An alanine at the end of a helix in bleomycin resistance protein, the target here, offers its backbone for hydrogen bonds to an antibody's CDR-H3 loop. Around it lie a hydrophobic patch and several charged side chains.

The target sequence is: MEALEPSLVPELLVADLDRSVEFWCNLCGFDVAYSRPEERFAYITLGSAHLMLEQAGVGRNWITGPLERPLGRGVNLQITVSDSEALAQALGRAGVELFMRPETKWYGVGDEEAGVHQFLVQDPDGYLVRFQSSLGRRPTALGTTL

The starting antibody Fv is: VH: QVQLQESGPGLVKPSETLSLTCTVSGFLVSKQALHWVRQAPGKGLEWLGVIDPFENTDYNTPFTSRLTISVDTSKNQFSLKLSSVTAADTAVYYCARANYLGFDHWGQGTLVTVSS VL: EIVLTQSPDFQSVTPKEKVTITCRASQSVRTFLHWYQQKPDQSPKLLIKHASTLQSGIPSRFSGSGSGTDFTLTINSLEAEDAATYYCQQSYSFPYTFGQGTKLEIK

Structure prediction before any mutation:
């Protein structure tokens, strides 16, 4: 029996599956859950993050218009990892250029703020990825007087 | 086109500081992980250290007290300084660029001889 | 530090034969192992990344396999130009380390 799938699993059309596996698995820590080599397809996971990688031009591809790099324009994939700072450093040491250097961001969630440490990177086809780690929550009215 | 080229004195006296520069074209030193590797005559390859795009460095254990790797972004160069050299530091020195961890481009190498 | 041990240290082989070089790590490096070719008086040249990924411009007679602690570089139908010293290198953890090298001689 295969592992249960999340309700939403993005499928990325890629130019070279081996290159994509290098980025997502070797560098970003995803595991290949299963693959279909004859179709140039891989299903990859990192914790609860699930992605499909499919190489263009091998099988049936659903292409809605001309594919121009960077691919996935207007979409970014937010992926929670245990330590986004360590991942950013590891990617930098691997020679991967980051799209946005690491930052800490606090944003409103009701009467609290949620903190994240995050950075942005593009995969080999230009798909934008936001890796982030939670810093927890804090009250938005900290130190507020009556 | 990516190119790296080492430069510096070919002869250094014992106890002095070995200083080398790697001049780079085809990419920015501020965007890449850059390594130094050396090879003593007739011997294998020895990794010396890295500087990453955040200017964090790591050095091979025997060199932690003597080695400094730095970048000069205005000249698109990075450099190596190795203090208190001995004859054991005689080697060909290579600069190299990491790309997805593999060293995909290397300089031509420069021989540095430590001799009195 | 992770020690990489190559075998054999030296091998003399006839052209068109198959050559196998092994690299054993003292502890798991997963797939973070790379192979280089170095000809006399030249810089090393990257052949294989991440155990098995052939680099652009490298002849298809070269292939790599393995994970964990045991890795193999294979050269099918050896050419005279393949006479060189071959090194494995791990990038799993600092310090990065190289194997001691395997010298191939064609004859």
């Amino acid at each position: 029996m295969e592992a249960l799938e999340p309700s939403l699993v993005p499928e990325l059309l890629v130019a070279d599956l081996d290159r994509s596996v290098e980025f997502w698995c070797n560098l970003c820590g995803f595991d290949v859950a299963y693959s279909r080599p004859e179709e140039r397809f891989a299903y990859i996971t990192l914790g609860s993050a699930h992605l499909m990688l499919e190489q263009a031009g091998v099988g049936r591809n659903w292409i809605t218009g001309p594919l121009e790099r960077p691919l996935g324009r207007g979409v970014n994939l937010q992926i929670t990892v245990s330590d986004s700072e360590a991942l950013a450093q590891a990617l930098g040491r691997a020679g991967v250029e980051l799209f946005m250097r690491p930052e800490t961001k606090w944003y409103g969630v009701g009467d609290e703020e949620a903190g994240v440490h995050q950075f942005l990177v593009q995969d080999p086809d230009g798909y934008l990825v936001r890796f982030q780690s939670s810093l927890g929550r804090r009250p938005t009215a900290l130190g507020t007087t009556l | 086109q990516v190119q790296l080229q080492e430069s510096g004195p070919g002869l250094v006296k014992p106890s002095e500081t070995l200083s080398l520069t790697c001049t780079v074209s085809g990419f920015l030193v501020s965007k890449q992980a850059l390594h130094w590797v050396r090879q003593a005559p007739g011997k294998g390859l020895e990794w010396l250290g890295v500087i990453d795009p955040f200017e964090n460095t790591d050095y091979n254990t025997p060199f932690t007290s003597r080695l400094t790797i730095s970048v000069d972004t205005s000249k698109n160069q990075f450099s190596l300084k190795l203090s208190s050299v001995t004859a054991a530091d005689t080697a060909v020195y290579y600069c190299a660029r990491a790309n997805y961890l593999g060293f995909d481009h290397w300089g031509q190498g420069t021989l540095v001889t430590v001799s009195s | 530090e992770i020690v990489l041990t190559q075998s054999p240290d030296f091998q003399s082989v006839t052209p068109k034969e198959k050559v196998t070089i092994t690299c054993r790590a003292s502890q798991s490096v997963r797939t973070f192992l790379h192979w280089y070719q170095q000809k006399p008086d030249q810089s090393p040249k990257l052949l294989i990344k991440h155990a098995s990924t052939l680099q652009s411009g490298i002849p298809s007679r070269f292939s790599g396999s393995g994970s964990g602690t045991d890795f193999t570089l294979t050269i099918n139908s050896l050419e005279a130009e393949d006479a060189a010293t071959y090194y494995c290198q791990q990038s799993y953890s600092f310090p990065y380390t190289f194997g001691q090298g395997t010298k191939l001689e064609i004859k």

Numbering is sequential along each chain. All structures and binding effects below are computed, and none is measured in a laboratory. Each round edits the reference, the best design so far, and is compared with it.

Does heavy-chain K31->N + Q32->Y leave binding intact? No, it severely impairs predicted binding, and the start remains the reference. In CDR-H1, K31 forms a salt bridge with target E97, while Q32 grazes target G95. Losing the positive charge may hurt, but the variant cannot be placed reliably on the target, and neither edit is isolated.

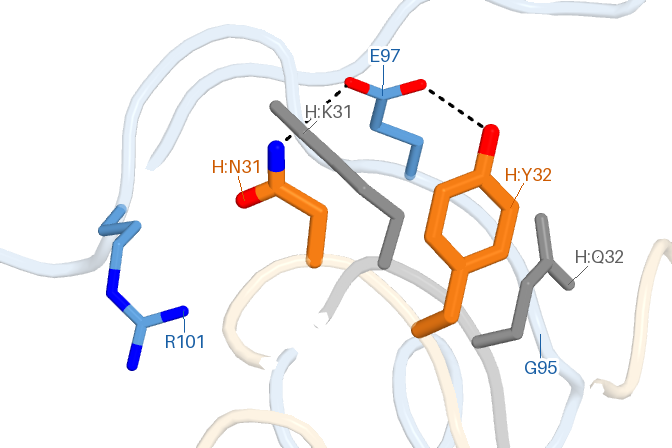
Heavy-chain K31->N + Q32->Y is shown with old side chains in gray, new ones in orange, and target G95, E97 and R101 in blue. The close-ups each come from a single predicted structure, whose polar contacts are dashed; a bond that most other predictions lack is treated as absent in the text.

Is the heavy-chain N99->H variant going to bind worse? No, it is predicted to bind better, and becomes the reference. This CDR-H3 asparagine brushes target A94, and histidine also reaches target G95. The ring may fill the space better, though such faint contacts explain little.

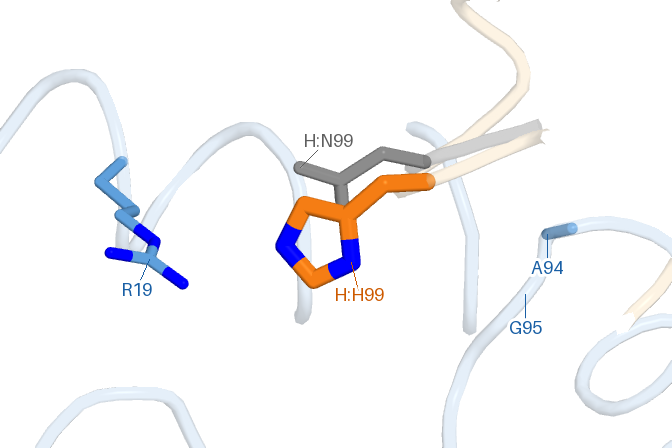
Heavy-chain N99->H appears with target R19, A94 and G95.

Is heavy-chain L101->W likely to be harmful? Yes, it is predicted to be very harmful, and is dropped. The CDR-H3 leucine rests against target L27 and A94, and its backbone hydrogen-bonds to that of A94. With tryptophan, no dependable binding arrangement emerges, suggesting that the indole is too bulky here.

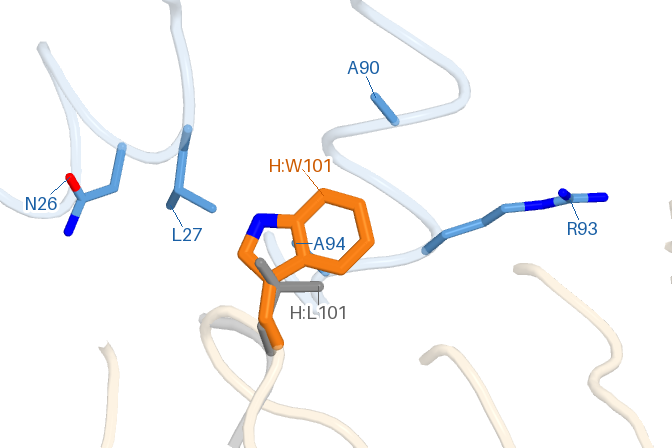
Heavy-chain L101->W is drawn with target N26, L27, R93 and A94.

Does heavy-chain A98->L + light-chain F94->Y leave binding unchanged? No, predicted binding goes up, and both edits are kept. In CDR-H3, alanine only skims target R93, A94 and G95, whereas leucine packs against A94. In CDR-L3, tyrosine touches target R93 more lightly than phenylalanine does. Better hydrophobic filling is plausible, but the credit cannot be divided.

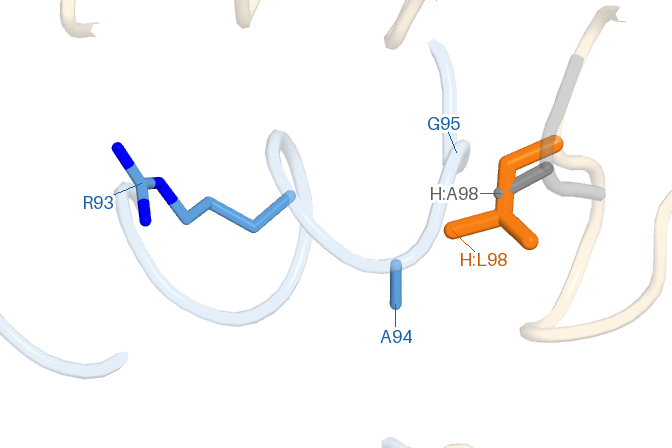
Heavy-chain A98->L is shown beside target R93, A94 and G95.

If the budget covers only variants that improve binding, does heavy-chain A33->Y qualify? It doesn't; computed binding falls sharply. The small CDR-H1 alanine sits against target R93. Tyrosine instead meets target G92, G95 and V96, hydrogen-bonding to the V96 backbone. The antibody shifts, gaining light-chain hydrogen bonds to target R93 but losing contacts made by heavy-chain D52 and P53. The ring apparently fits only by displacing its surroundings.

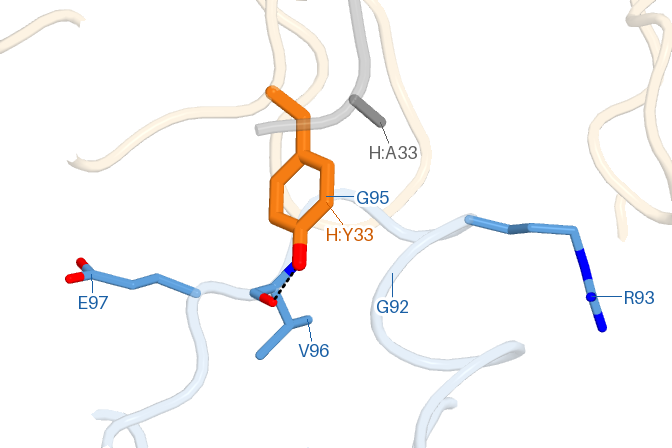
Heavy-chain A33->Y appears with target G92, R93, G95 and V96.

Does binding survive heavy-chain Q32->R + D52->Q intact? No, predicted binding is badly impaired, so the reference stands. Arginine turns the glutamine's hydrogen bond to target E97 into a salt bridge, but heavy-chain K31 loses its own bridge there. In CDR-H2, Q52 still touches target R93 without aspartate's charge pairing, and heavy-chain A33 and P53 lose their packing. The new bridge seems merely to replace an existing one while other contacts suffer.

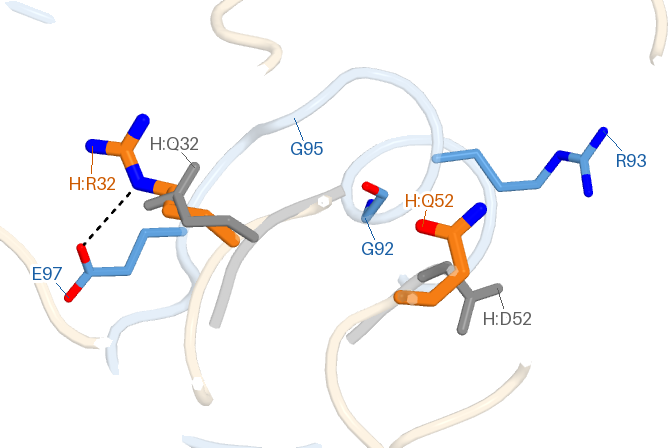
Heavy-chain Q32->R + D52->Q is drawn with target G92, R93 and E97.

Will the heavy-chain K31->H + F54->Q variant bind worse? Yes, far worse by prediction, and it is set aside. Histidine keeps contact with target E97 but trades a salt bridge for a hydrogen bond. The CDR-H2 phenylalanine lies across target A88, Q89, R101 and P102, where glutamine finds no lasting contact. Heavy-chain P53 also loses its backbone hydrogen bond to target R101. Both the lost charge and the lost aromatic surface could contribute.

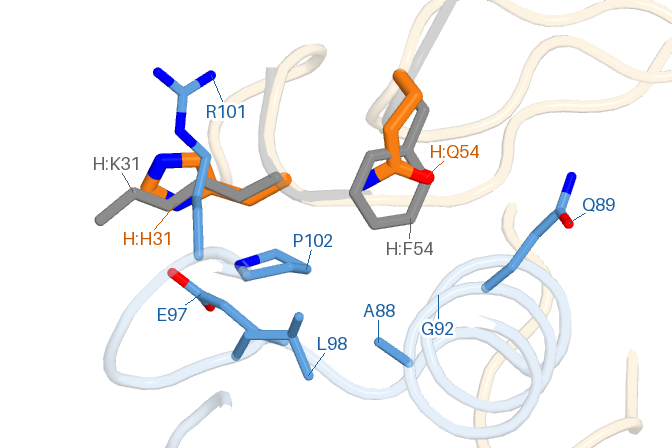
Heavy-chain K31->H + F54->Q is shown with target A88, Q89, E97, R101 and P102.

Is heavy-chain A33->E + Y100->W likely to harm binding? Yes, the predicted harm is large, and neither edit is kept. In CDR-H3, Y100 nestles among target E22, F23, L27, V96 and P124 and bonds backbone to backbone with target A94. Heavy-chain A33 touches target R93. Either larger replacement could crowd the interface, but the modelled complex is too uncertain to tell.

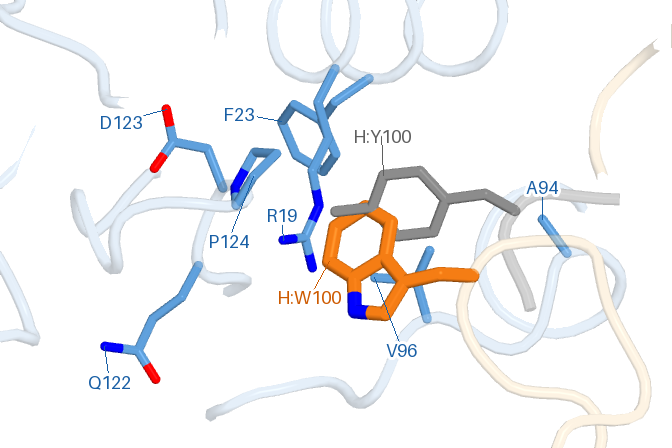
Heavy-chain Y100->W appears with target F23, A94, V96 and P124.

Does heavy-chain F27->N leave binding as it is? No, computed binding rises, giving a new reference. This CDR-H1 phenylalanine has no consistent contact with the target, while asparagine hydrogen-bonds to target E97. Heavy-chain S30 also gains a backbone hydrogen bond to target R101. An amide donor probably suits the nearby carboxylate better than a nonpolar ring does.

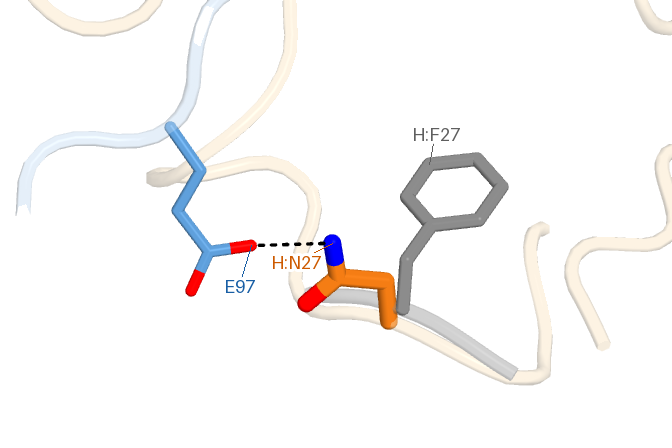
Heavy-chain F27->N is drawn beside target E97.

With room only for improvements, does light-chain S56->V earn a place? It doesn't; predicted binding is about flat. The CDR-L2 serine just grazes target R19, and valine makes no persistent contact. Little seems to be at stake on this rim.

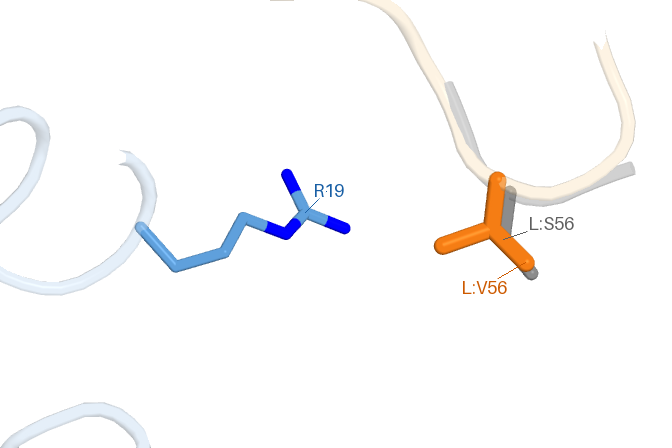
Light-chain S56->V is shown with target R19.

Does heavy-chain L98->I + L101->I preserve binding? No, it greatly impairs modelled binding, so both leucines stay. Each leucine packs against target A94, and L101 also meets target L27. The isoleucines make only glancing contacts, and position 101 loses its backbone hydrogen bond. Contacts from heavy-chain N27 and S30 and light-chain F32 vanish too. Isoleucine matches leucine in size but branches closer to the backbone, which may distort CDR-H3.

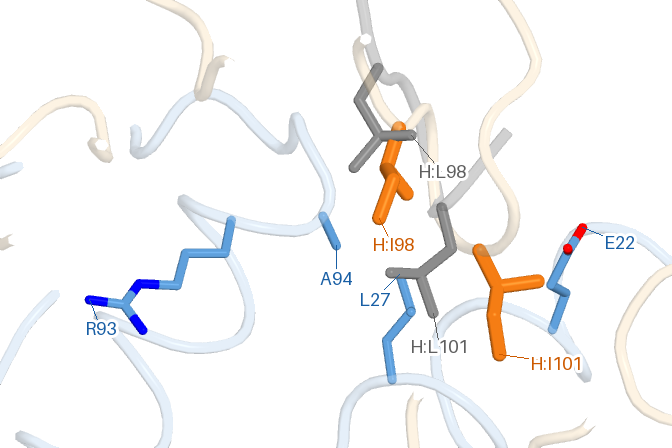
Heavy-chain L98->I + L101->I appears with target E22, L27, R93 and A94.

Is the heavy-chain D52->E + L101->F variant going to bind more weakly? Yes, much more weakly by prediction, and it is discarded. In the reference, D52 leans on target R93 and L101 on target L27 and A94. The variant yields no trustworthy complex. Its outcome fits a need for leucine's shape at heavy-chain 101, although the longer acid could also be responsible.

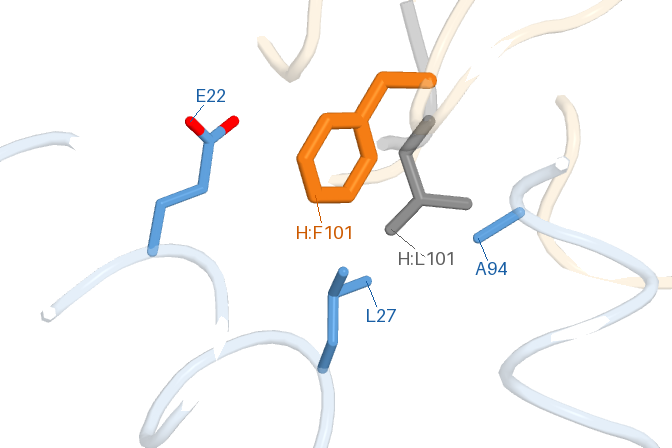
Heavy-chain L101->F is drawn with target E22, L27 and A94.

Is heavy-chain V50->D + Y100->R likely to be damaging? Yes, damage is predicted, and the reference holds. Neither residue at CDR-H2 position 50 engages the target steadily. Arginine retains the backbone bond to target A94 and touches target L27 and P124, but gives up tyrosine's packing against target E22, F23 and V96. It also brings positive charge near target R19. Repulsion and poorer packing are plausible costs, as is introducing the unpartnered aspartate.

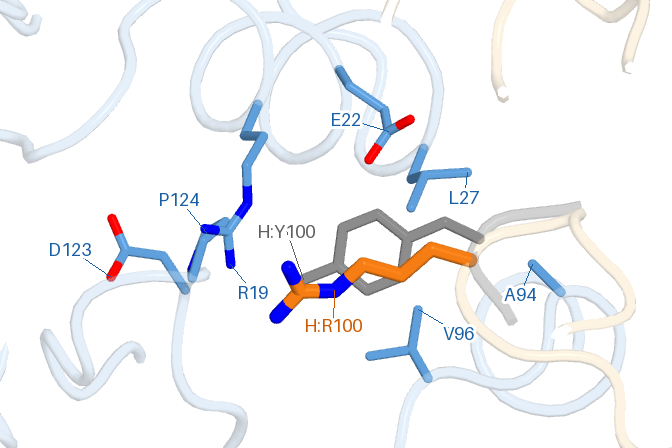
Heavy-chain Y100->R is shown with target R19, L27, A94 and P124.

Is binding unchanged by heavy-chain P53->S + light-chain T53->N? No, predicted binding improves, and both edits carry forward. In CDR-L2, asparagine turns threonine's faint touch on target E22 into packing and a hydrogen bond. In CDR-H2, serine keeps the backbone bond to target R101 but loses proline's contact with target G92. Heavy-chain F54 spreads onto target G92 and L98, while heavy-chain S30, A33 and D52 lose contacts. The gain may come from the new amide, the resettled loop or both.

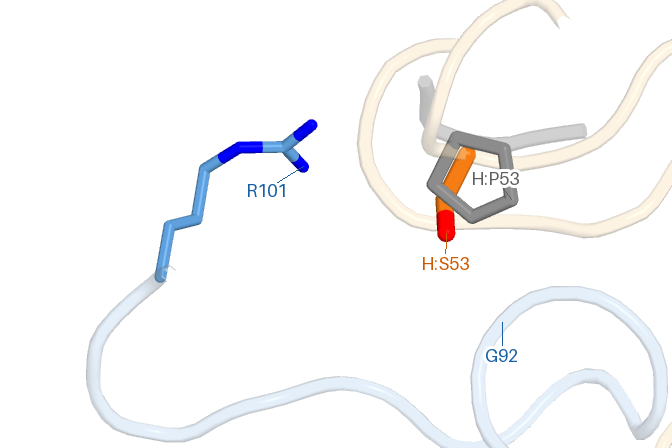
Heavy-chain P53->S appears beside target G92 and R101.

If only gains are worth paying for, does light-chain L54->V qualify? It doesn't; computed binding is about level, and leucine stays. This CDR-L2 leucine makes a backbone hydrogen bond to target R19, whereas valine has no stable contact. That peripheral bond apparently contributes little.

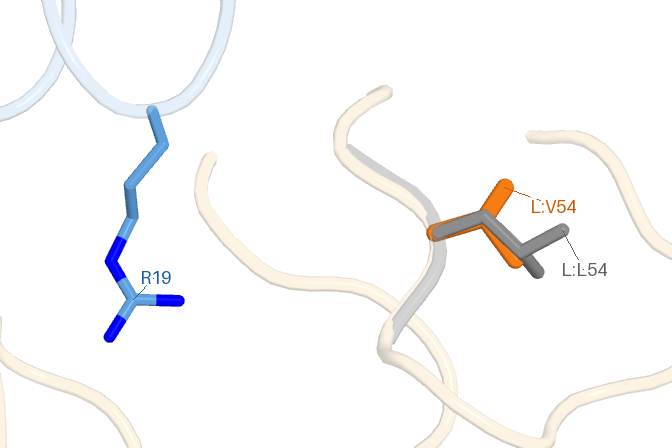
Light-chain L54->V is drawn with target R19.

The best design overall combines heavy-chain F27->N + P53->S + A98->L + N99->H with light-chain T53->N + F94->Y. It is predicted to bind far better than the start, with a confidently modelled interface.

Its sequence is: VH: QVQLQESGPGLVKPSETLSLTCTVSGNLVSKQALHWVRQAPGKGLEWLGVIDSFENTDYNTPFTSRLTISVDTSKNQFSLKLSSVTAADTAVYYCARLHYLGFDHWGQGTLVTVSS VL: EIVLTQSPDFQSVTPKEKVTITCRASQSVRTFLHWYQQKPDQSPKLLIKHASNLQSGIPSRFSGSGSGTDFTLTINSLEAEDAATYYCQQSYSYPYTFGQGTKLEIK

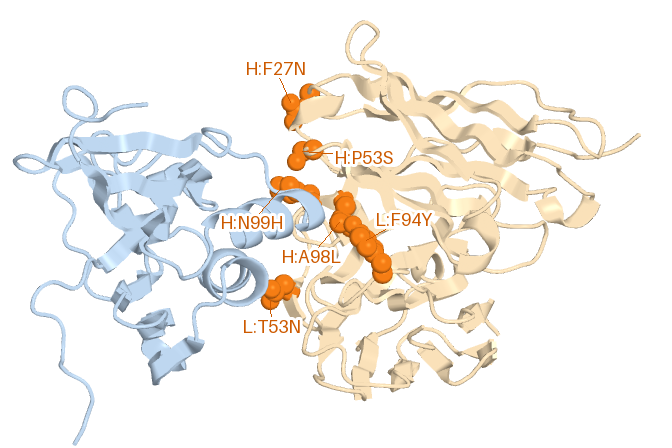
The final complex shows the target in pale blue and the binder in pale orange, with side chains that differ from the start as orange spheres.

Against this target, the predictions favor a closely fitted CDR-H3: leucines at heavy-chain 98 and 101 against target A94, histidine at 99, and tyrosine at 100 on the patch of target F23, L27, V96 and P124, with the backbone bonds to A94 preserved. They also favor an aromatic ring at heavy-chain 54, spanning the target's helix and adjoining loop.

The target's acids are best served by positive or hydrogen-bonding partners: heavy-chain K31 and N27 for target E97, and light-chain K49 and N53 for target E22. Several of these preferences rest on paired edits or on contacts alone. The predictions argue against bulk at heavy-chain 33, larger or differently branched side chains at heavy-chain 101, loss of the heavy-chain K31 salt bridge, and positive charge at heavy-chain 100 near target R19.